Side-chain substitutions in a nanobody against a bacterial HIT domain protein

The site on this bacterial HIT domain-containing protein posed a problem of mixed chemistry. Greasy side chains, which favor burial, lay among glutamates and histidines, which need polar partners when water is displaced. A binder had to accommodate both across helices, strands and loops.

Target sequence: MTERREWMPRAEWDALVRGEGCPLCVEVAALESVNTYGHTIADLRLSRLRLASNQSVRGYCVLICSKHVREPYELSGKDRRAFFEEMMQAGQALESVFQSIKMNFEILGNAVPHLHCHIIPRYYGDRAPGLPIHPDEEVVHLTVEEYEQQVASIRSTL

Starting nanobody sequence: QVQLVESGGGLVQAGGSLRLSCAVSGRISSNYFPGWFRQAPGKEREFVATIDWDGSSALYADSVKGRFTISRDTAKNMVFLQMNSLKIEDTALYYCAVLDLKDGNLYGYGPLKYYWGQGTQVTVSS

Here is the predicted structure of the unmutated complex.
């Protein structure tokens, strides 16, 4: 039987919802472009685009809203439209660079309730035909040069 | 098992300074966000400050911004809170906490776990 995961205590969850101790708030405020989790590709008007350190799905990125909101409908209409337009720009750039056959956009937040979108390129013959891919089920890291080349390619195509 | 041990609390006059320390030990991933919370009598625990894994970026509650500075010594697994210009309303039990982002998954695909210290008392007198 698969081990069942537990939610954190409600008070801790509610604090993260308020942005108290939120690690994604720290991530979007960070000055360093590279950390354990990823490499900053670009700072857009309402978001930061990060190339994930785990590249088991080649081109996997995360678009992090620069404002701390739990849900996209908590943004003003103007800001919400900007965030979604930036998602489209990122997805288009990734398709162009990686020649994916489909793009998966996943707005979750069940662990960190700060609006972000997983942008997951799909390739013909990849490991999950007809299903979503969990990008962290496998771990693949690139060389420093490979990360730099991917970041530069994506950035130039935005 | 993760252990967090705070020190450096005490009694101080308003306008004074204190420096809190937290030693982090045990089975914790390299991917954690340390922070400080506080709880005054009869109030809910509130966020004070957090800092990223390499110490380069920090987040503060509005009530302490400009007066408190969080820092860390990664080599010694220590977290610090420098508290300046202390006010009576800063009186509280101060907790060191770490949010463990296990498996390097900052973006929320994996479980998160808070670990808490026992707290160190800070009392600010007029």
């Amino acid at each position: 039987m698969t081990e069942r995961r537990e939610w954190m205590p409600r008070a801790e969850w509610d604090a993260l919802v308020r942005g108290e101790g939120c690690p994604l708030c720290v991530e979007v405020a960070a000055l360093e472009s590279v950390n354990t989790y990823g490499h900053t590709i670009a700072d857009l008007r309402l978001s930061r685009l990060r190339l994930a350190s785990n590249q088991s799905v080649r081109g996997y990125c995360v678009l992090i809203c620069s404002k701390h909101v739990r849900e996209p409908y908590e943004l003003s209409g103007k800001d919400r439209r900007a965030f979604f337009e930036e998602m489209m720009q990122a997805g288009q750039a990734l398709e162009s660079v990686f020649q994916s056959i489909k793009m998966n956009f996943e707005i979750l937040g069940n662990a960190v309730p700060h609006l972000h979108c997983h942008i997951i390129p799909r390739y013909y013959g990849d490991r999950a035909p007809g299903l979503p891919i969990h990008p962290d089920e496998e771990v693949v890291h690139l060389t420093v040069e490979e990360y730099e080349q991917q970041v530069a390619s994506i950035r130039s195509t935005l | 098992q993760v252990q967090l041990v705070e020190s450096g609390g005490g009694l101080v006059q308003a306008g004074g300074s204190l420096r809190l320390s937290c030693a982090v030990s045990g089975r914790i991933s390299s991917n954690y966000f340390p922070g400080w919370f506080r709880q005054a009598p009869g109030k809910e625990r509130e966020f004070v400050a957090t800092i990223d894994w390499d110490g380069s970026s920090a987040l503060y509650a509005d009530s302490v911004k400009g007066r408190f500075t969080i820092s860390r010594d990664t080599a010694k697994n220590m977290v610090f809170l420098q508290m300046n210009s202390l006010k009576i309303e800063d009186t509280a039990l101060y907790y060191c906490a770490v949010l463990d982002l296990k498996d390097g998954n900052l973006y929320g695909y994996g479980p998160l776990k808070y670990y808490w210290g026992q707290g160190t008392q800070v009392t600010v007198s007029s």

A structure prediction model produced all structures and binding outcomes described here; none was measured. Residues were numbered sequentially along each chain, without an antibody numbering scheme. Every substitution was made in the nanobody, and each variant was compared with the baseline, the best design up to that point.

1. Changing asparagine 105 to tryptophan and tyrosine 107 to methionine, both in CDR3, sharply decreased predicted affinity. Asn105 had hydrogen-bonded to the target's Asp136. Tyr107 had nestled against the target's Leu24, Tyr37, Val62 and Ile64 while hydrogen-bonding to Glu27. The variant could not be placed reliably, and either the added bulk or the lost phenol might have been responsible.

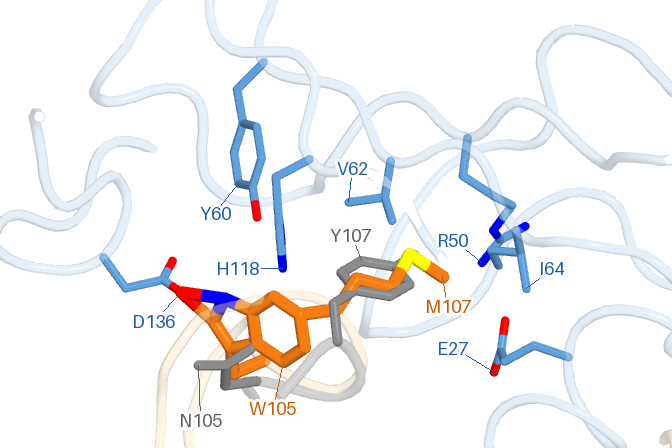
Tyrosine 107 to methionine and asparagine 105 to tryptophan near the target's Glu27, Val62, Ile64 and Asp136, with old side chains gray, new ones orange and target residues blue. Here and below, any dashes link polar atoms that lie close in one sampled model; the text goes by what most predictions agree on, which may be fewer bonds.

2. Leucine 112 to phenylalanine, in CDR3, was computed to be strongly unfavorable. Leucine had rested on the target's Ala111, and with the ring in its place no dependable complex emerged. This small contact may have suited a branched side chain better than a broad, flat one.

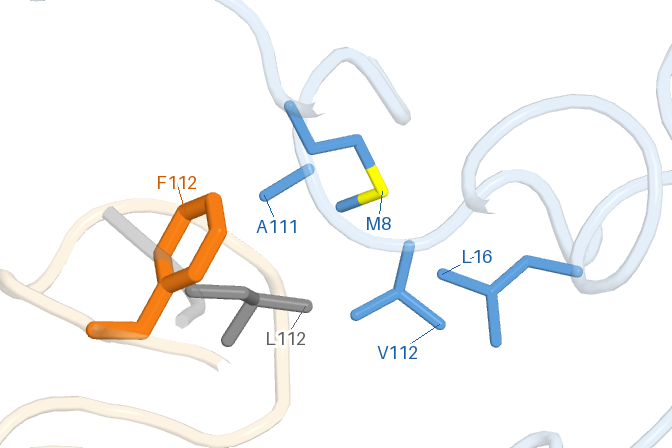
Leucine 112 to phenylalanine, overlaid on the baseline pose, near the target's Met8, Leu16, Ala111 and Val112.

3. Leucine 106 to phenylalanine, also in CDR3, gave a much poorer predicted binder with an uncertain position on the target. Leucine had fitted against the target's Pro23, Leu24 and Tyr37. Both side chains are hydrophobic, so size or shape was the likelier difficulty.

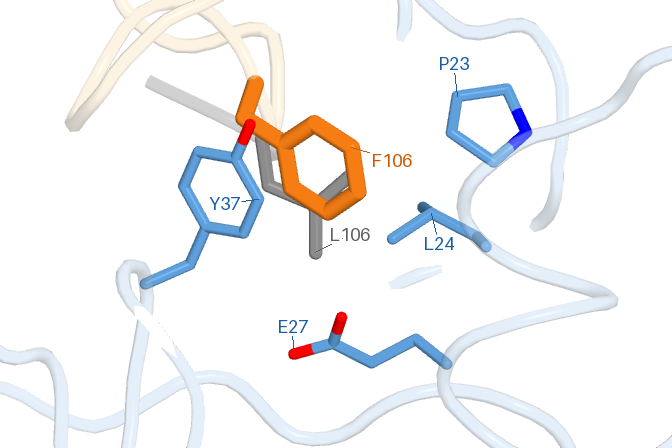
Leucine 106 to phenylalanine beside the target's Pro23, Leu24, Glu27 and Tyr37.

4. Asparagine 31 to leucine in CDR1, combined with tyrosine 109 to serine in CDR3, scored far below the baseline. Asn31 had touched the target's Tyr37, while Tyr109 had hydrogen-bonded to the target's Glu106 and lain against Leu108, His118, His134 and Pro135. Serine could hardly span that surface, but the pose was unresolved and the two effects were inseparable.

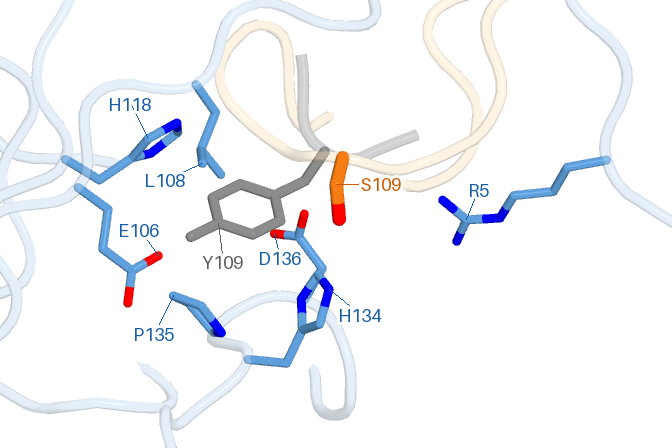
Tyrosine 109 to serine among the target's Glu106, Leu108, His118, His134 and Pro135.

5. The calculation heavily disfavored tyrosine 107 to asparagine together with leucine 112 to glycine. The pair removed the ring that had met the target's Leu24 and Val62, and the side chain that had covered its Ala111. No credible binding mode remained, plausibly because so much nonpolar surface was gone.

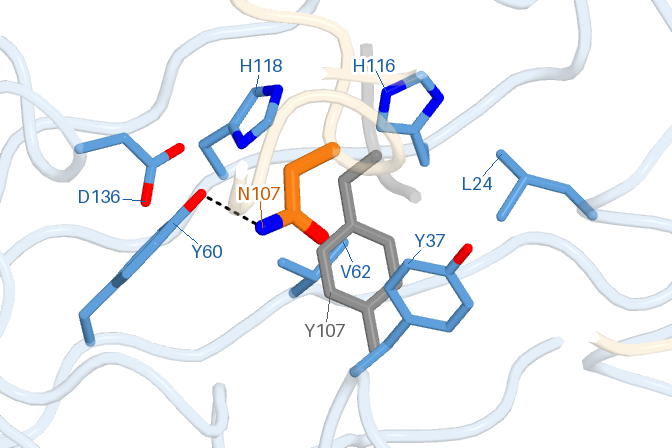
Tyrosine 107 to asparagine near the target's Leu24, Tyr37, Val62 and His116.

6. With leucine 106 to arginine and tyrosine 107 to phenylalanine, predicted affinity decreased steeply. Arginine brought charge to a position that had faced the target's Pro23 and Leu24, and phenylalanine lacked a hydroxyl for the target's Glu27. Either could have explained the absence of a well-defined complex.

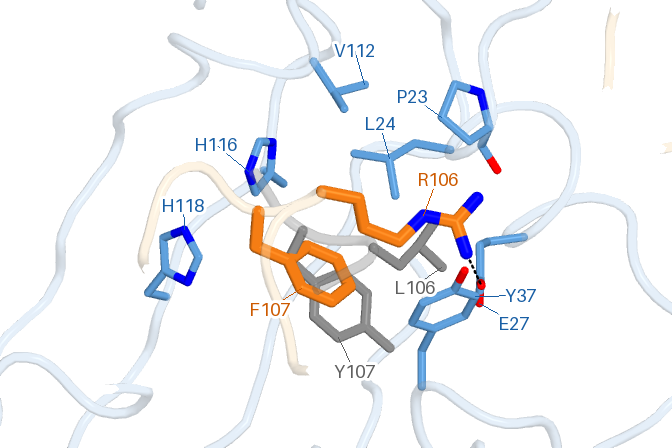
Tyrosine 107 to phenylalanine and leucine 106 to arginine near the target's Pro23, Leu24, Glu27 and Tyr37.

7. Aspartate 52 to asparagine in CDR2, with asparagine 105 to serine, increased predicted affinity. Position 52 still touched the target's Val26, and serine kept the hydrogen bond to its Asp136. The nanobody's Ser57 gained a hydrogen bond to the Val26 backbone. Removing a negative charge near the target's Glu27 may have eased repulsion, although neither substitution was tested alone. Both entered the baseline.

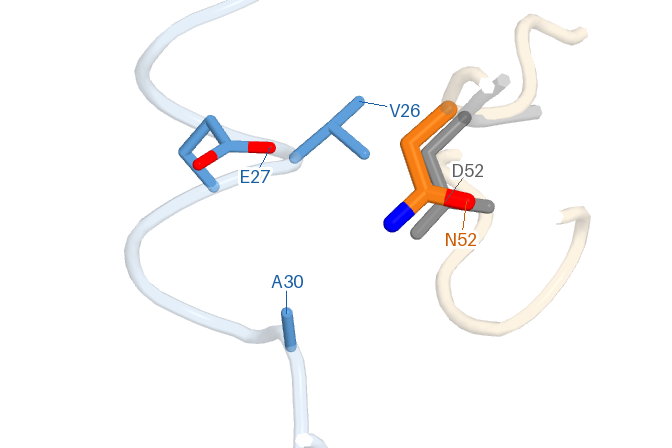
Aspartate 52 to asparagine beside the target's Val26, Glu27 and Ala30.

8. Serine 57 to tyrosine, in CDR2, was computed to be highly unfavorable. Serine had hydrogen-bonded to the backbone of the target's Val26 and Ala30. Tyrosine lay against the target's Val26 and Ala29 but made neither bond, suggesting that a small hydroxyl close to the main chain was worth more than the ring's packing.

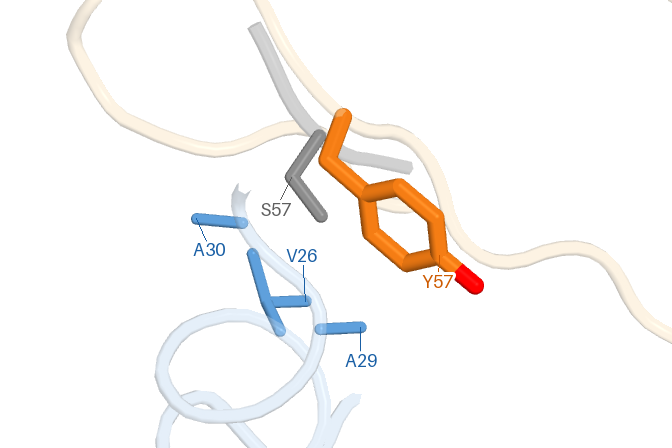
Serine 57 to tyrosine near the target's Val26, Ala29 and Ala30.

9. Serine 56 to threonine, next door in CDR2, made a better predicted binder. Serine had only touched the target's Glu32, whereas threonine also hydrogen-bonded to it. The nanobody's Trp53 gained a backbone hydrogen bond to the target's Tyr37, and its Asp54 newly contacted the target's Asn35 and bonded to the Thr36 backbone. The branched side chain may have steadied the loop, and it was carried forward.

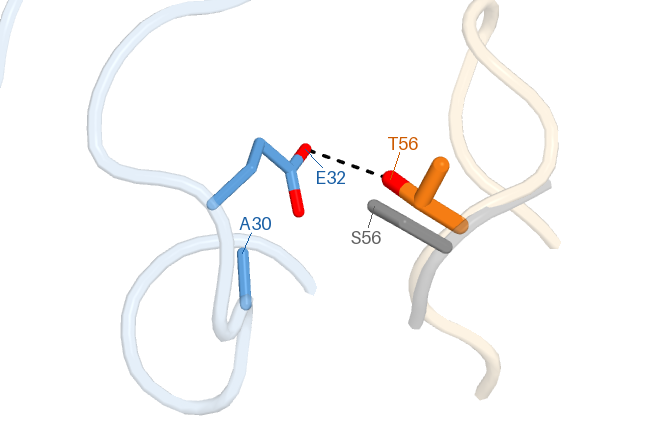
Serine 56 to threonine beside the target's Ala30 and Glu32.

10. Aspartate 103 to serine and leucine 112 to tyrosine, both in CDR3, scored well below the baseline. Position 103 had no persistent target contact before or after. Tyrosine kept the target's Ala111, lost Val112, and reached Met8 with packing and a hydrogen bond to its backbone. The nanobody's Arg45 gained a salt bridge to the target's Glu12, but its Phe33 lost contact with the target's Val26 and Glu27, and its Asn52 lost a hydrogen bond to Glu27. Gains on one side apparently came at the other's expense.

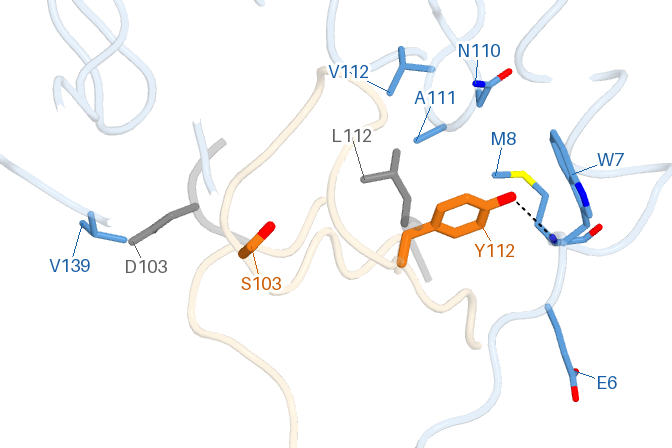
Leucine 112 to tyrosine and aspartate 103 to serine, with the target's Met8, Ala111 and Val112.

11. Leucine 99 to threonine, in CDR3, was strongly disfavored by the calculation. Leucine had leaned on the target's Pro23, and the variant had no trustworthy pose. The shorter, more polar threonine probably covered the proline ring poorly.

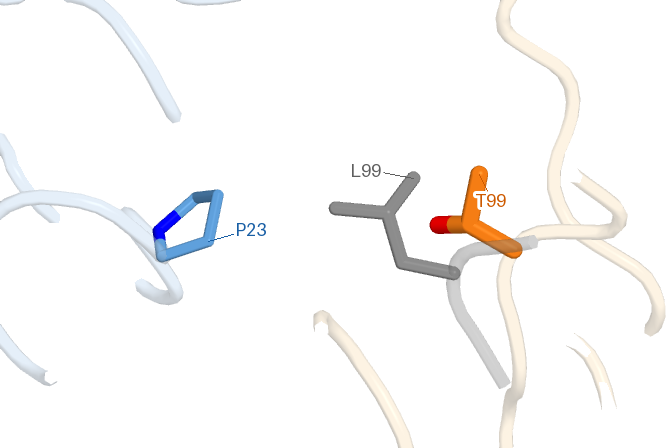
Leucine 99 to threonine, overlaid on the baseline pose, beside the target's Pro23.

12. Threonine 56 to glutamine with leucine 106 to isoleucine scored above the baseline. Isoleucine retained leucine's contacts with the target's Pro23, Leu24, Glu27 and Tyr37. Glutamine touched the target's Glu32 without threonine's hydrogen bond, but the nanobody's Asn52 and Ser57 both formed one. Those two gave up contacts with the target's Val26, and the nanobody's Leu59 left the target's Gly21. The rearrangement around Glu32 may have helped, though credit could not be divided between the substitutions. Both were kept.

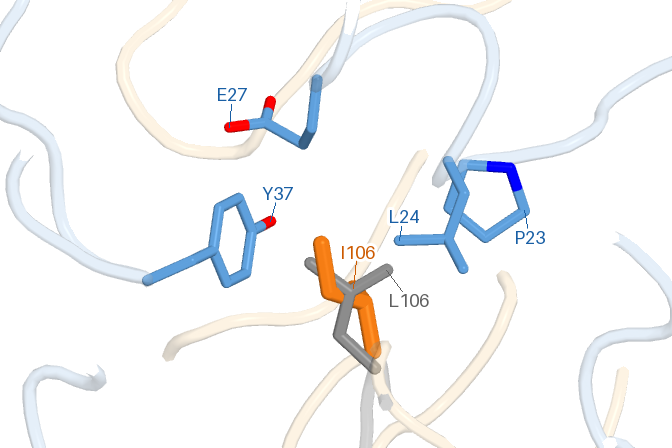
Leucine 106 to isoleucine against the target's Pro23, Leu24, Glu27 and Tyr37.

13. Leucine 99 to phenylalanine with tyrosine 109 to asparagine decreased predicted affinity. Phenylalanine kept the target's Pro23 and added Met8 and Leu16. Asparagine hydrogen-bonded to the target's His134 but lost tyrosine's packing and its bond to Glu106. The nanobody's Tyr107 also lost a hydrogen bond to the backbone of the target's Tyr37. These losses seemed to outweigh the added hydrophobic contact.

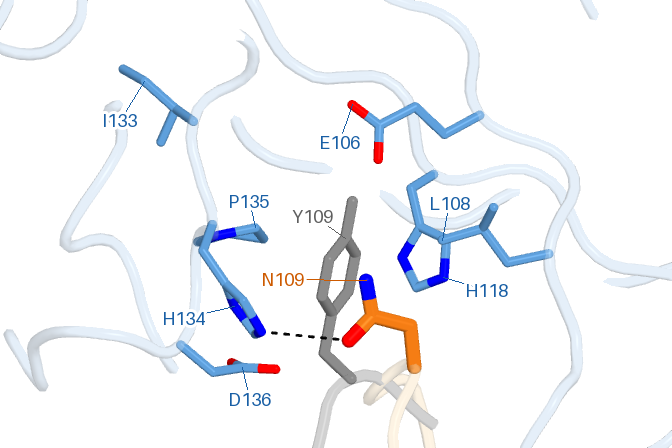
Tyrosine 109 to asparagine near the target's Glu106, Leu108, His118, His134 and Pro135.

14. Phenylalanine 33 to isoleucine in CDR1, with serine 105 to isoleucine, produced a far poorer predicted binder. Phe33 had spanned the target's Pro23, Val26 and Tyr37, and Ser105 had hydrogen-bonded to its Asp136. Isoleucine offered neither a ring nor a side-chain donor, and the complex was too uncertain to show which mattered.

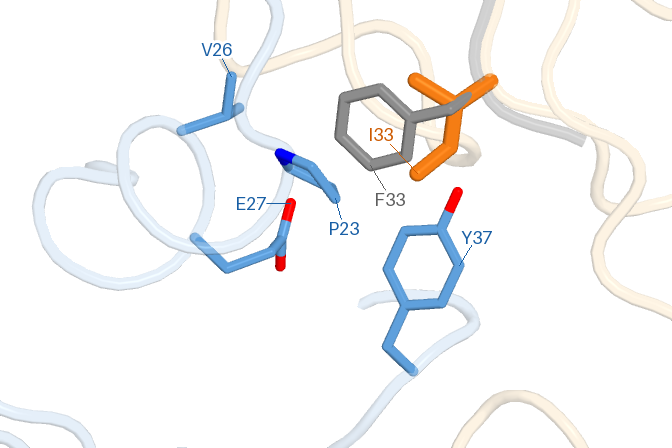
Phenylalanine 33 to isoleucine, overlaid on the baseline pose, near the target's Pro23, Val26 and Tyr37.

15. Phenylalanine 33 to arginine with tyrosine 114 to isoleucine, the latter in CDR3, was computed to be very unfavorable. Arginine put charge where a ring had covered the target's Pro23 and Val26, and isoleucine replaced a ring that had lain against the target's Glu12. Either might have disrupted packing, but no reliable pose was available to show it.

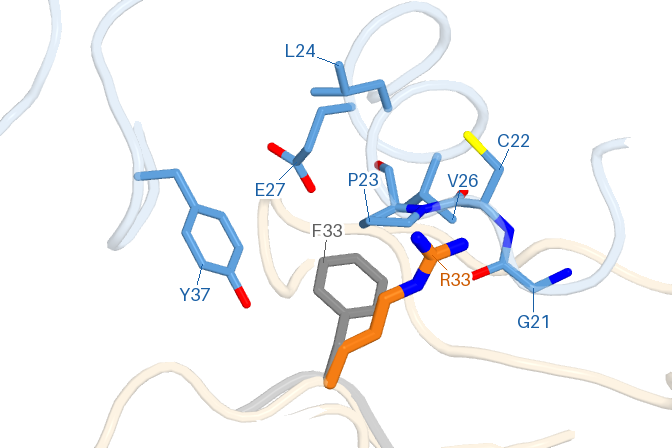
Phenylalanine 33 to arginine, overlaid on the baseline pose, near the target's Pro23, Val26, Glu27 and Tyr37.

Variant 12 was the best design overall, a far better predicted binder than the start, with a confidently modelled interface. Its net substitutions were aspartate 52 to asparagine, serine 56 to glutamine, asparagine 105 to serine and leucine 106 to isoleucine.

Final nanobody sequence: QVQLVESGGGLVQAGGSLRLSCAVSGRISSNYFPGWFRQAPGKEREFVATINWDGQSALYADSVKGRFTISRDTAKNMVFLQMNSLKIEDTALYYCAVLDLKDGSIYGYGPLKYYWGQGTQVTVSS

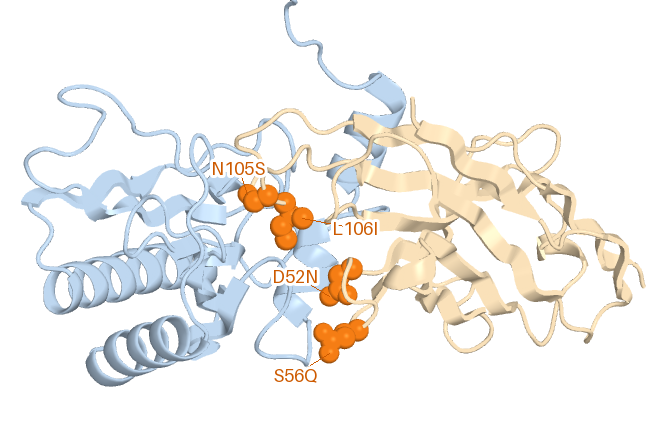
The whole final complex, with the target pale blue, the nanobody pale orange and side chains that differ from the start as orange spheres.

The predictions favored a hydrophobic center over the target's Pro23, Leu24, Val26 and Tyr37, supplied by the nanobody's Phe33, Leu99, Tyr107 and leucine or isoleucine at 106. They also favored keeping nanobody Tyr109 against the target's Glu106 and nearby histidines, and Leu112 against its Ala111. Evidence for Phe33 and both tyrosines came only from paired substitutions.

Around that center, the calculations preferred neutral polar side chains: Asn52, threonine or glutamine at 56, and Ser57 facing the target's Glu27 and Glu32, with a small donor at 105 for its Asp136. They argued against aromatic rings at nanobody positions 57, 106 and 112, and against shrinking the central side chains or introducing charge among them.